Designing a nanobody against a phage head-tail adaptor

The target is a phage head-tail adaptor from Enterobacterales, or possibly one domain of it: MRAGALRYRIKLYRPVISRDESGTEIVTVDYVTTVWAKAEALSHRKIRTADQQPVIEVQQFTVRPRADITINWLVEHQGRFFTVRTVDRNRPDRAIITTEADVQHDRV

The starting binder is a nanobody of 115 residues: QLQLVESGGGLVQAGGSMRLSCAASRNTTAYSIGWHRQAPGKQRELVAKIIIDVPRYADSVKGRFTISRDNTKNTVYLQMNSLKVEDTAVYYCAARNLITGDDYWGQGTQVTVSS

This is the structural model for those sequences.
Amino acid sequence: MRAGALRYRIKLYRPVISRDESGTEIVTVDYVTTVWAKAEALSHRKIRTADQQPVIEVQQFTVRPRADITINWLVEHQGRFFTVRTVDRNRPDRAIITTEADVQHDRV
Amino acid sequence: QLQLVESGGGLVQAGGSMRLSCAASRNTTAYSIGWHRQAPGKQRELVAKIIIDVPRYADSVKGRFTISRDNTKNTVYLQMNSLKVEDTAVYYCAARNLITGDDYWGQGTQVTVSS
């Protein structure tokens, strides 16, 4: 994969599952790193819900190969947060991360 | 499950300031958390939210309101300055789990801005 195709800086966050003092499961998110990425908007899907104007933005990020990114990681791109839904590693020179934006509040 | 308790509401004169607090029952770093408000006869609207360290604001409050988060206290604050009569509403703390999408709501606190 040519380095010039990776034109954006994205931040990666990992969900961390732990327990509090009472033994209750909690989830936090840890910043992992910032990497160069290719960013492509794939589609805007309407989600039918009762009174909402549903828009899901699907964003695809291509990065250099890494083994750590999995489903439910978060990607920050240009101030917006995207949740990782799939990671494609079929090609050895890249990882392709398909994400969805949490956009319900954006309707206002 | 996450519980949210609002405090800090009350009566304030127009032009004044007020700070709302939302105490969460656990760490909120995996949540989008913020404030909605509902005035009588109107639909509930987003006021401000914070995801990790990135705040977002409704246009009607930009420059006047500031959201912040103190993770050591599991508390989110809304600093409201230059208050207007039209800011009068019940203010609700709300959170969404960024991973599951589950929503959680507080009981609300009344803010009344008198002229």

The site combines target strands carrying Y13, V29, L74 and F81 with a short helix around H105. The binder's CDR1 lies against target V27 and T28, CDR2 covers target F81, and CDR3 reaches target P15, N72, L74 and D102.

All structures here are computed, so every effect on binding is a prediction rather than a measurement. Numbering is sequential along each chain, and residues belong to the binder unless marked as the target's. Each variant is compared with the parent sequence, the best design so far.

Q: What does N27->D/R96->P do to predicted affinity?

A: Lowers it sharply, and no reliable bound structure emerges. In the parent, N27 in CDR1 only grazes target T28, while R96 in CDR3 forms a salt bridge with target D102. Proline removes that charge and may distort the loop, though its effect cannot be separated from that of D27.

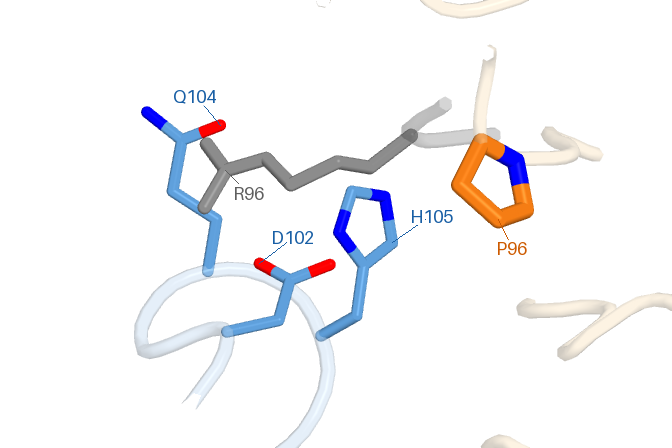
R96->P beside target D102, Q104 and H105, with the old side chain gray, the new one orange and target residues blue. Each close-up shows one of several predicted models, with close polar atoms joined by dashes; a bond that most other predictions lack is treated as absent in the text.

Q: Is the T29->S/L98->M variant predicted to bind more tightly than the parent sequence?

A: Yes, and it becomes the parent. M98 in CDR3 keeps leucine's contact with target L74 and adds a backbone hydrogen bond to target T83, perhaps because the flexible side chain lets the loop settle against the strand. Position 29 touches the target only lightly before and after, but may contribute too.

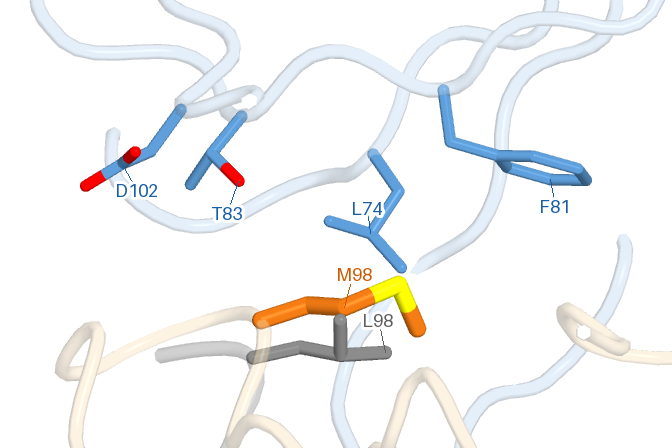
L98->M with target L74, F81, T83 and D102.

Q: How does S29->F/M98->V change affinity?

A: It is predicted to lower it. F29 rests against target V29, which serine only brushes, and V98 retains the contact with target L74 and the backbone bond to target T83. These contacts do not explain the loss.

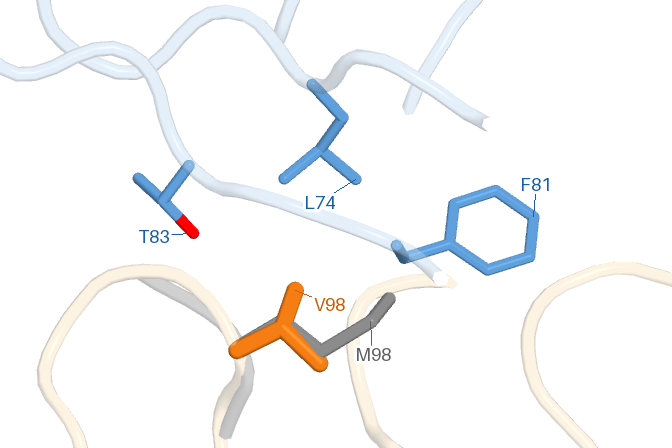
M98->V with target L74, F81 and T83.

Q: Does A30->I/I52->W make this a better binder?

A: No, it is predicted to be far worse, with no dependable placement on the target. In the parent, A30 lies against target V27, and I52 in CDR2 sits among target Y13, V29 and F81. Both replacements are larger, so crowding at either spot is plausible.

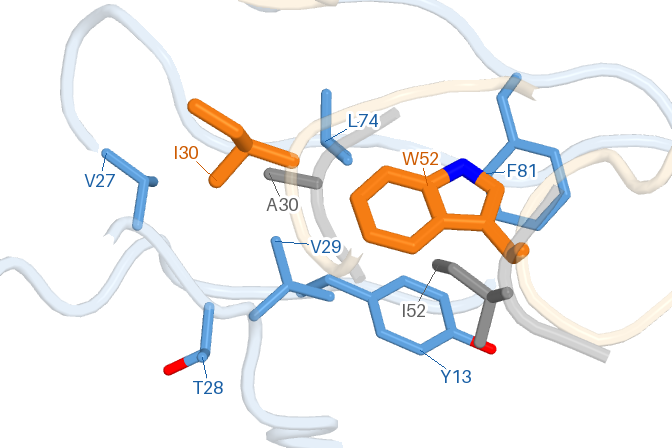
A30->I/I52->W laid onto the parent's pose, with target Y13, V27, V29 and F81.

Q: Does S32->A/D102->E leave predicted binding unchanged?

A: Yes, essentially, and the parent is kept. Alanine gives up only a glancing contact with target H105. Binder position 102, in CDR3, has no lasting contact with either acidic side chain, so little changes at the interface.

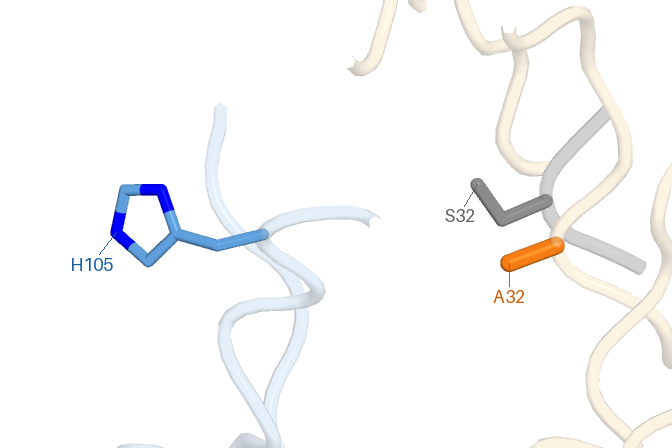
S32->A with target H105.

Q: Is R26->G/R96->E better, worse or a tie in predicted binding?

A: Worse. G26 loses a hydrogen bond to the backbone of target E25, and E96 replaces the salt bridge with a negative charge close to target D102. Repulsion is a likely cost. The variant falls behind despite new hydrogen bonds from E96 and D103 to target H105 and added CDR1 contacts with target I26 and T28.

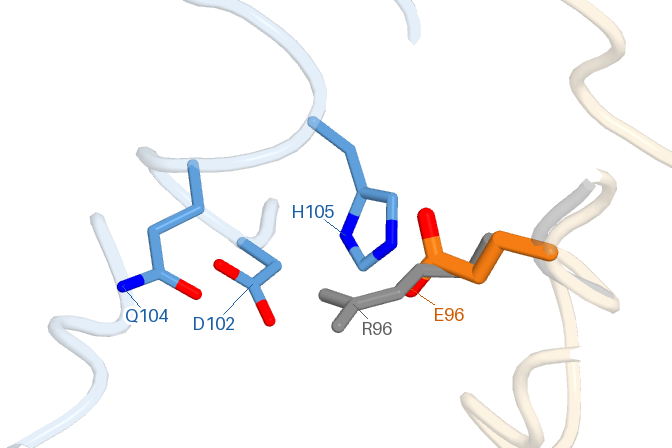
R96->E with target D102, Q104 and H105.

Q: What does A30->N/R56->K do to computed affinity?

A: Nothing meaningful, so neither substitution is kept. N30 meets target V27 as alanine does. R56 in CDR2 only skims target D106, whereas K56 hydrogen-bonds to the backbone of target G79 and touches target V108. S29 also gains contact with target T28, and D103 bonds to target H105. Extra contacts need not mean a better design.

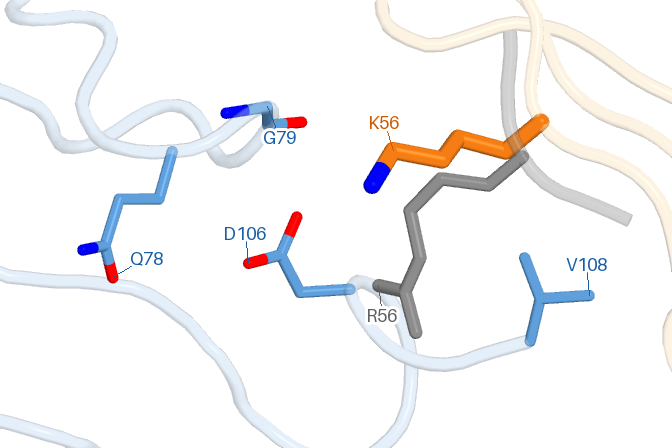
R56->K with target Q78, G79, D106 and V108.

Q: Is the S32->M/I99->V variant expected to bind more tightly than the parent sequence?

A: No, its predicted binding is weaker. I99 in CDR3 lies against target P15 and N72 and makes a backbone hydrogen bond to target R85. The shorter valine keeps only target N72, M32 finds no steady partner, and A30 gains target T28. Lost reach at 99 is a reasonable explanation, although methionine may share the blame.

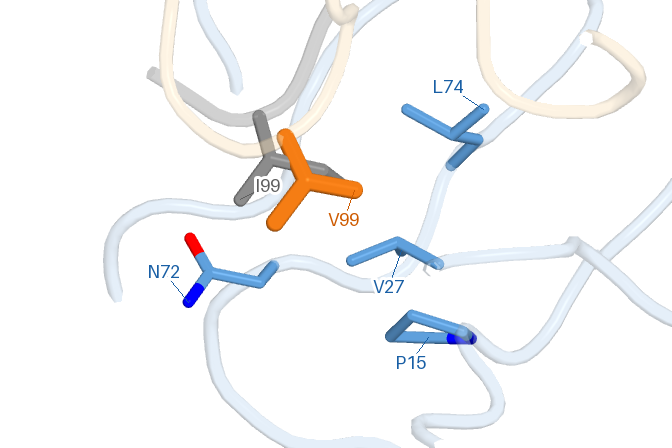
I99->V with target P15, V27, N72 and L74.

Q: How does R56->Y/D102->E change computed affinity?

A: It leaves it about the same, and the parent stays. Y56 meets target G79 and hydrogen-bonds to its backbone, while E102 remains out of steady contact. Meanwhile V54 loses target G79 and R96 loses target H105, so gains and losses may cancel.

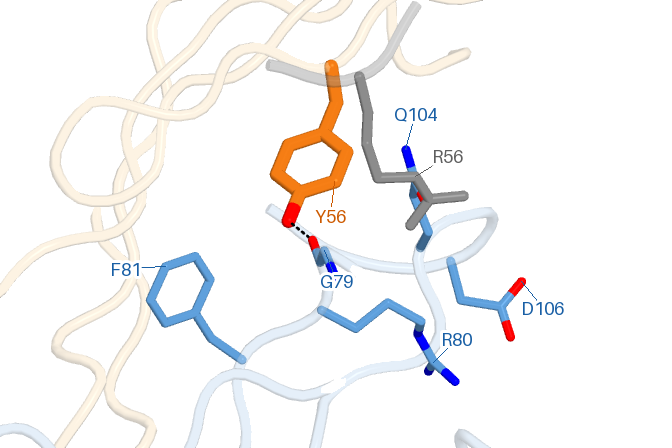
R56->Y with target G79, R80, F81, Q104 and D106.

Q: Does I52->W/A94->S make this a better binder?

A: No, a much worse one by prediction, with no convincing bound arrangement. A94 has no steady target contact in the parent, whereas I52 occupies the patch formed by target Y13, V29 and F81. Tryptophan now fares badly alongside two different substitutions, which suggests that its double ring is too bulky here.

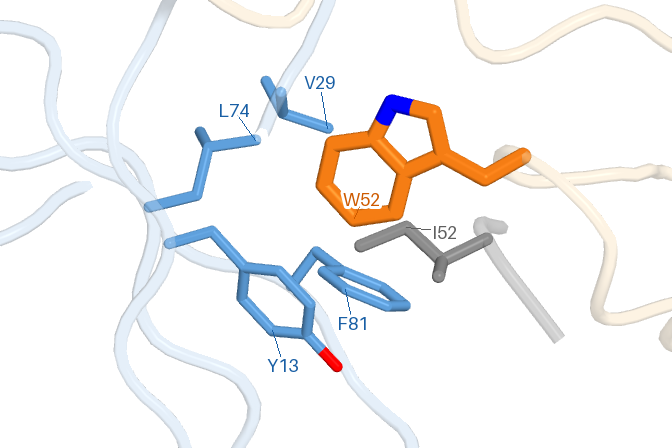
I52->W with target Y13, V29, L74 and F81.

Q: Does R26->S/R96->H leave modelled binding unchanged?

A: Yes, roughly, and the parent is retained. The hydrogen bond to target E25 and the salt bridge to target D102 both disappear, but H96 stays against target H105, which D103 now touches and hydrogen-bonds to. Neither arginine seems indispensable, so the loss with R26->G/R96->E may owe more to repulsion than to the missing bridge.

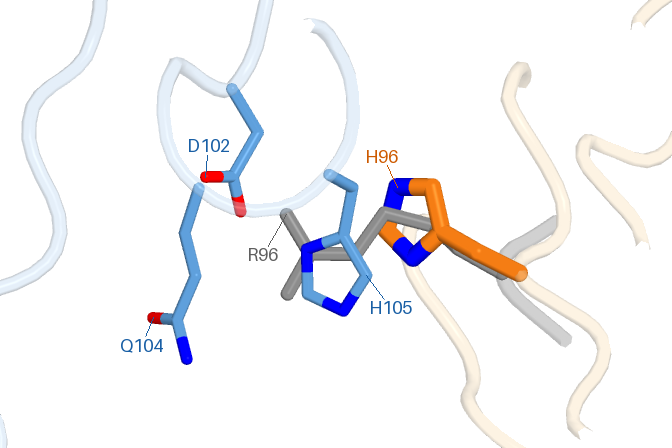
R96->H with target D102, Q104 and H105.

Q: Which tag fits the prediction for S32->D/K49->L: better, worse or tie?

A: Worse. In the current parent, K49 in CDR2 forms a salt bridge with target D106. Leucine cannot, and rests on target H105 instead, where D32 also gains a hydrogen bond. Removing a positive charge and adding a negative one plausibly suits this acidic part of the target poorly.

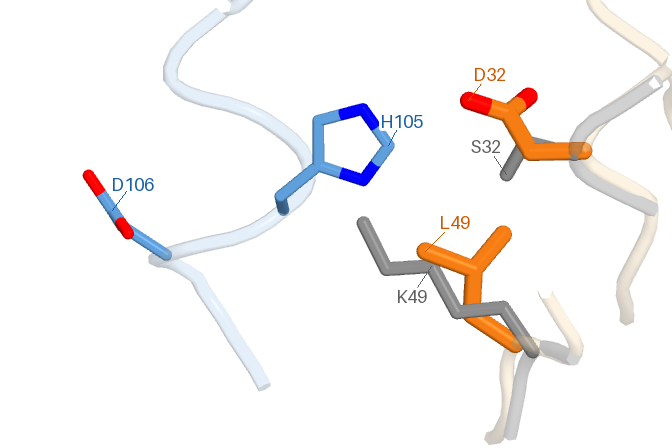
S32->D/K49->L with target H105 and D106.

Q: What does I52->V/R56->K do to predicted affinity?

A: Affinity holds steady, and the parent stays. V52 loses target V29 but keeps target Y13 and F81, while K56 again bonds to the backbone of target G79. A smaller aliphatic residue at 52 appears tolerable, at least in this pairing.

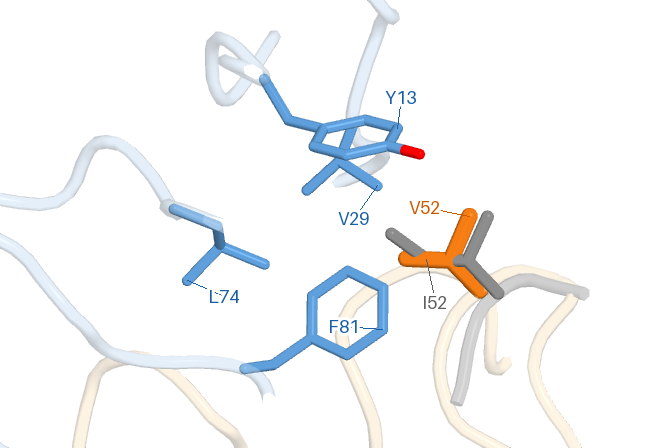
I52->V with target Y13, V29, L74 and F81.

Q: Does the S32->Y/V54->Q variant bind more tightly than the parent sequence in the prediction?

A: No, it is predicted to bind more weakly. V54 in CDR2 sits against target G79 and F81, and glutamine trades these for a hydrogen bond to target E76. Y32 reaches target F81, and R96 gains a bond to target H105. The new contacts may be poor compensation for valine's nonpolar fit, or tyrosine's bulk may carry its own cost.

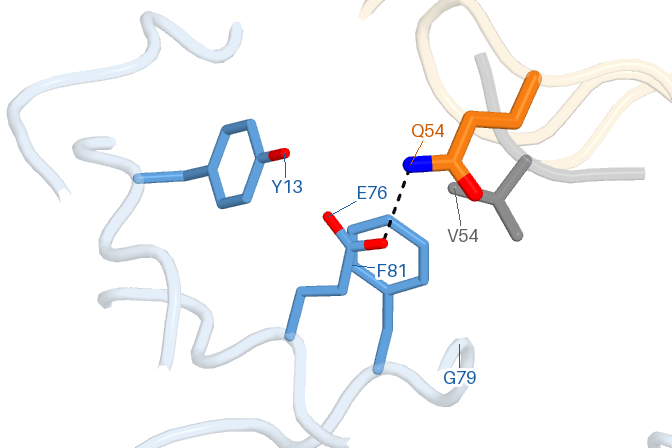
V54->Q with target Y13, E76, G79 and F81.

Q: How does I51->T/D103->S change affinity?

A: It is predicted to raise it, and both substitutions join the parent sequence. T51 in CDR2, branched like isoleucine, stays against target F81. S103 in CDR3 hydrogen-bonds to target H105, where the parent's aspartate has no stable contact. N27, S29 and R56 also gain contacts with target I26, T28 and R80, respectively. Shedding a negative charge may help, but neither substitution is tested alone, and D103 makes the same bond in variants that do not improve.

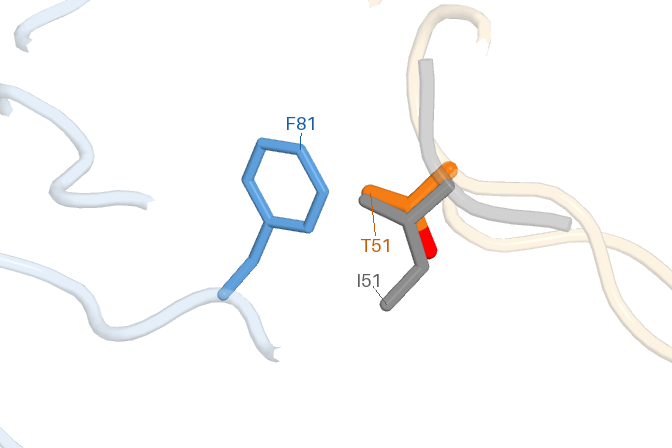
I51->T with target F81.

Q: Does K49->R/I52->L make this a better binder?

A: Yes, it is predicted to, and it becomes the parent. R49 keeps the salt bridge to target D106 and adds a hydrogen bond to the backbone of target G79, as arginine's broad charged group allows. L52 retains target Y13, V29 and F81. Framework H36 and L46 gain contacts with target Q104 and D106, respectively, and R56 bonds to the backbone of target Q78. The credit belongs to the pair.

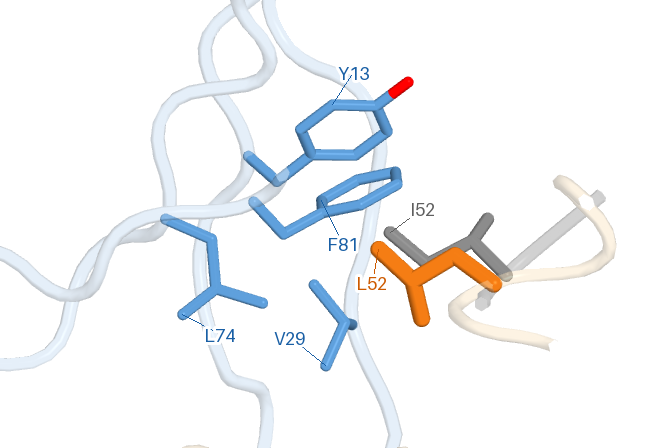
I52->L with target Y13, V29, L74 and F81.

Q: Does L52->Y/R96->S leave predicted binding unchanged?

A: No, it falls steeply. Y52 keeps target V29 and F81 but exchanges target Y13 for L74. S96 still touches target H105 but loses the bridge to target D102. The newly gained framework contacts and S103's hydrogen bond vanish too. Since an earlier variant tolerates losing that bridge, a ring at 52 displacing the binder is a plausible cause, though the small serine may also matter.

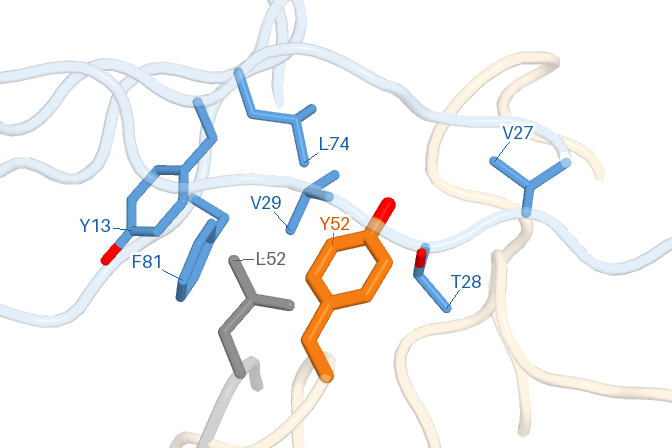
L52->Y with target Y13, V29, L74 and F81.

The best design carries T29->S/K49->R/I51->T/I52->L/L98->M/D103->S. It has a confidently modelled interface and is predicted to bind far better than the start: QLQLVESGGGLVQAGGSMRLSCAASRNTSAYSIGWHRQAPGKQRELVARITLDVPRYADSVKGRFTISRDNTKNTVYLQMNSLKVEDTAVYYCAARNMITGDSYWGQGTQVTVSS

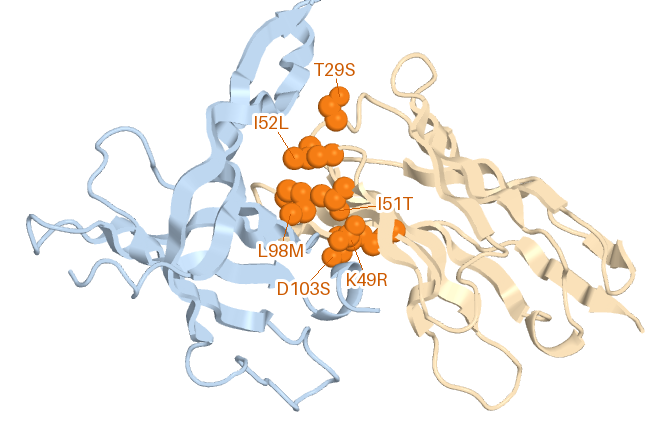
The final complex, with the target pale blue, the binder pale orange and side chains that differ from the start as orange spheres.

On the target's strands, the predictions favor moderately sized, mostly nonpolar side chains. Position 52 suits leucine, isoleucine or valine against target Y13 and F81, with T51 and V54 also covering target F81. In CDR3, M98 and I99 combine side-chain contacts at target L74, F81, P15 and N72 with backbone hydrogen bonds to target T83 and R85.

Around the helix, they favor a positive residue at 49 facing target D106, arginine or histidine at 96 beside target H105, and a small neutral hydrogen-bonding residue at 103. Binder positions 56 and 102 appear tolerant of the substitutions tried.

The predictions argue most strongly against large aromatic rings at 52. Because the substitutions come in pairs, the other cautions are less certain: avoid proline, glutamate or serine at 96, valine at 98 or 99, glutamine at 54, larger residues at 32 and loss of the charge at 49.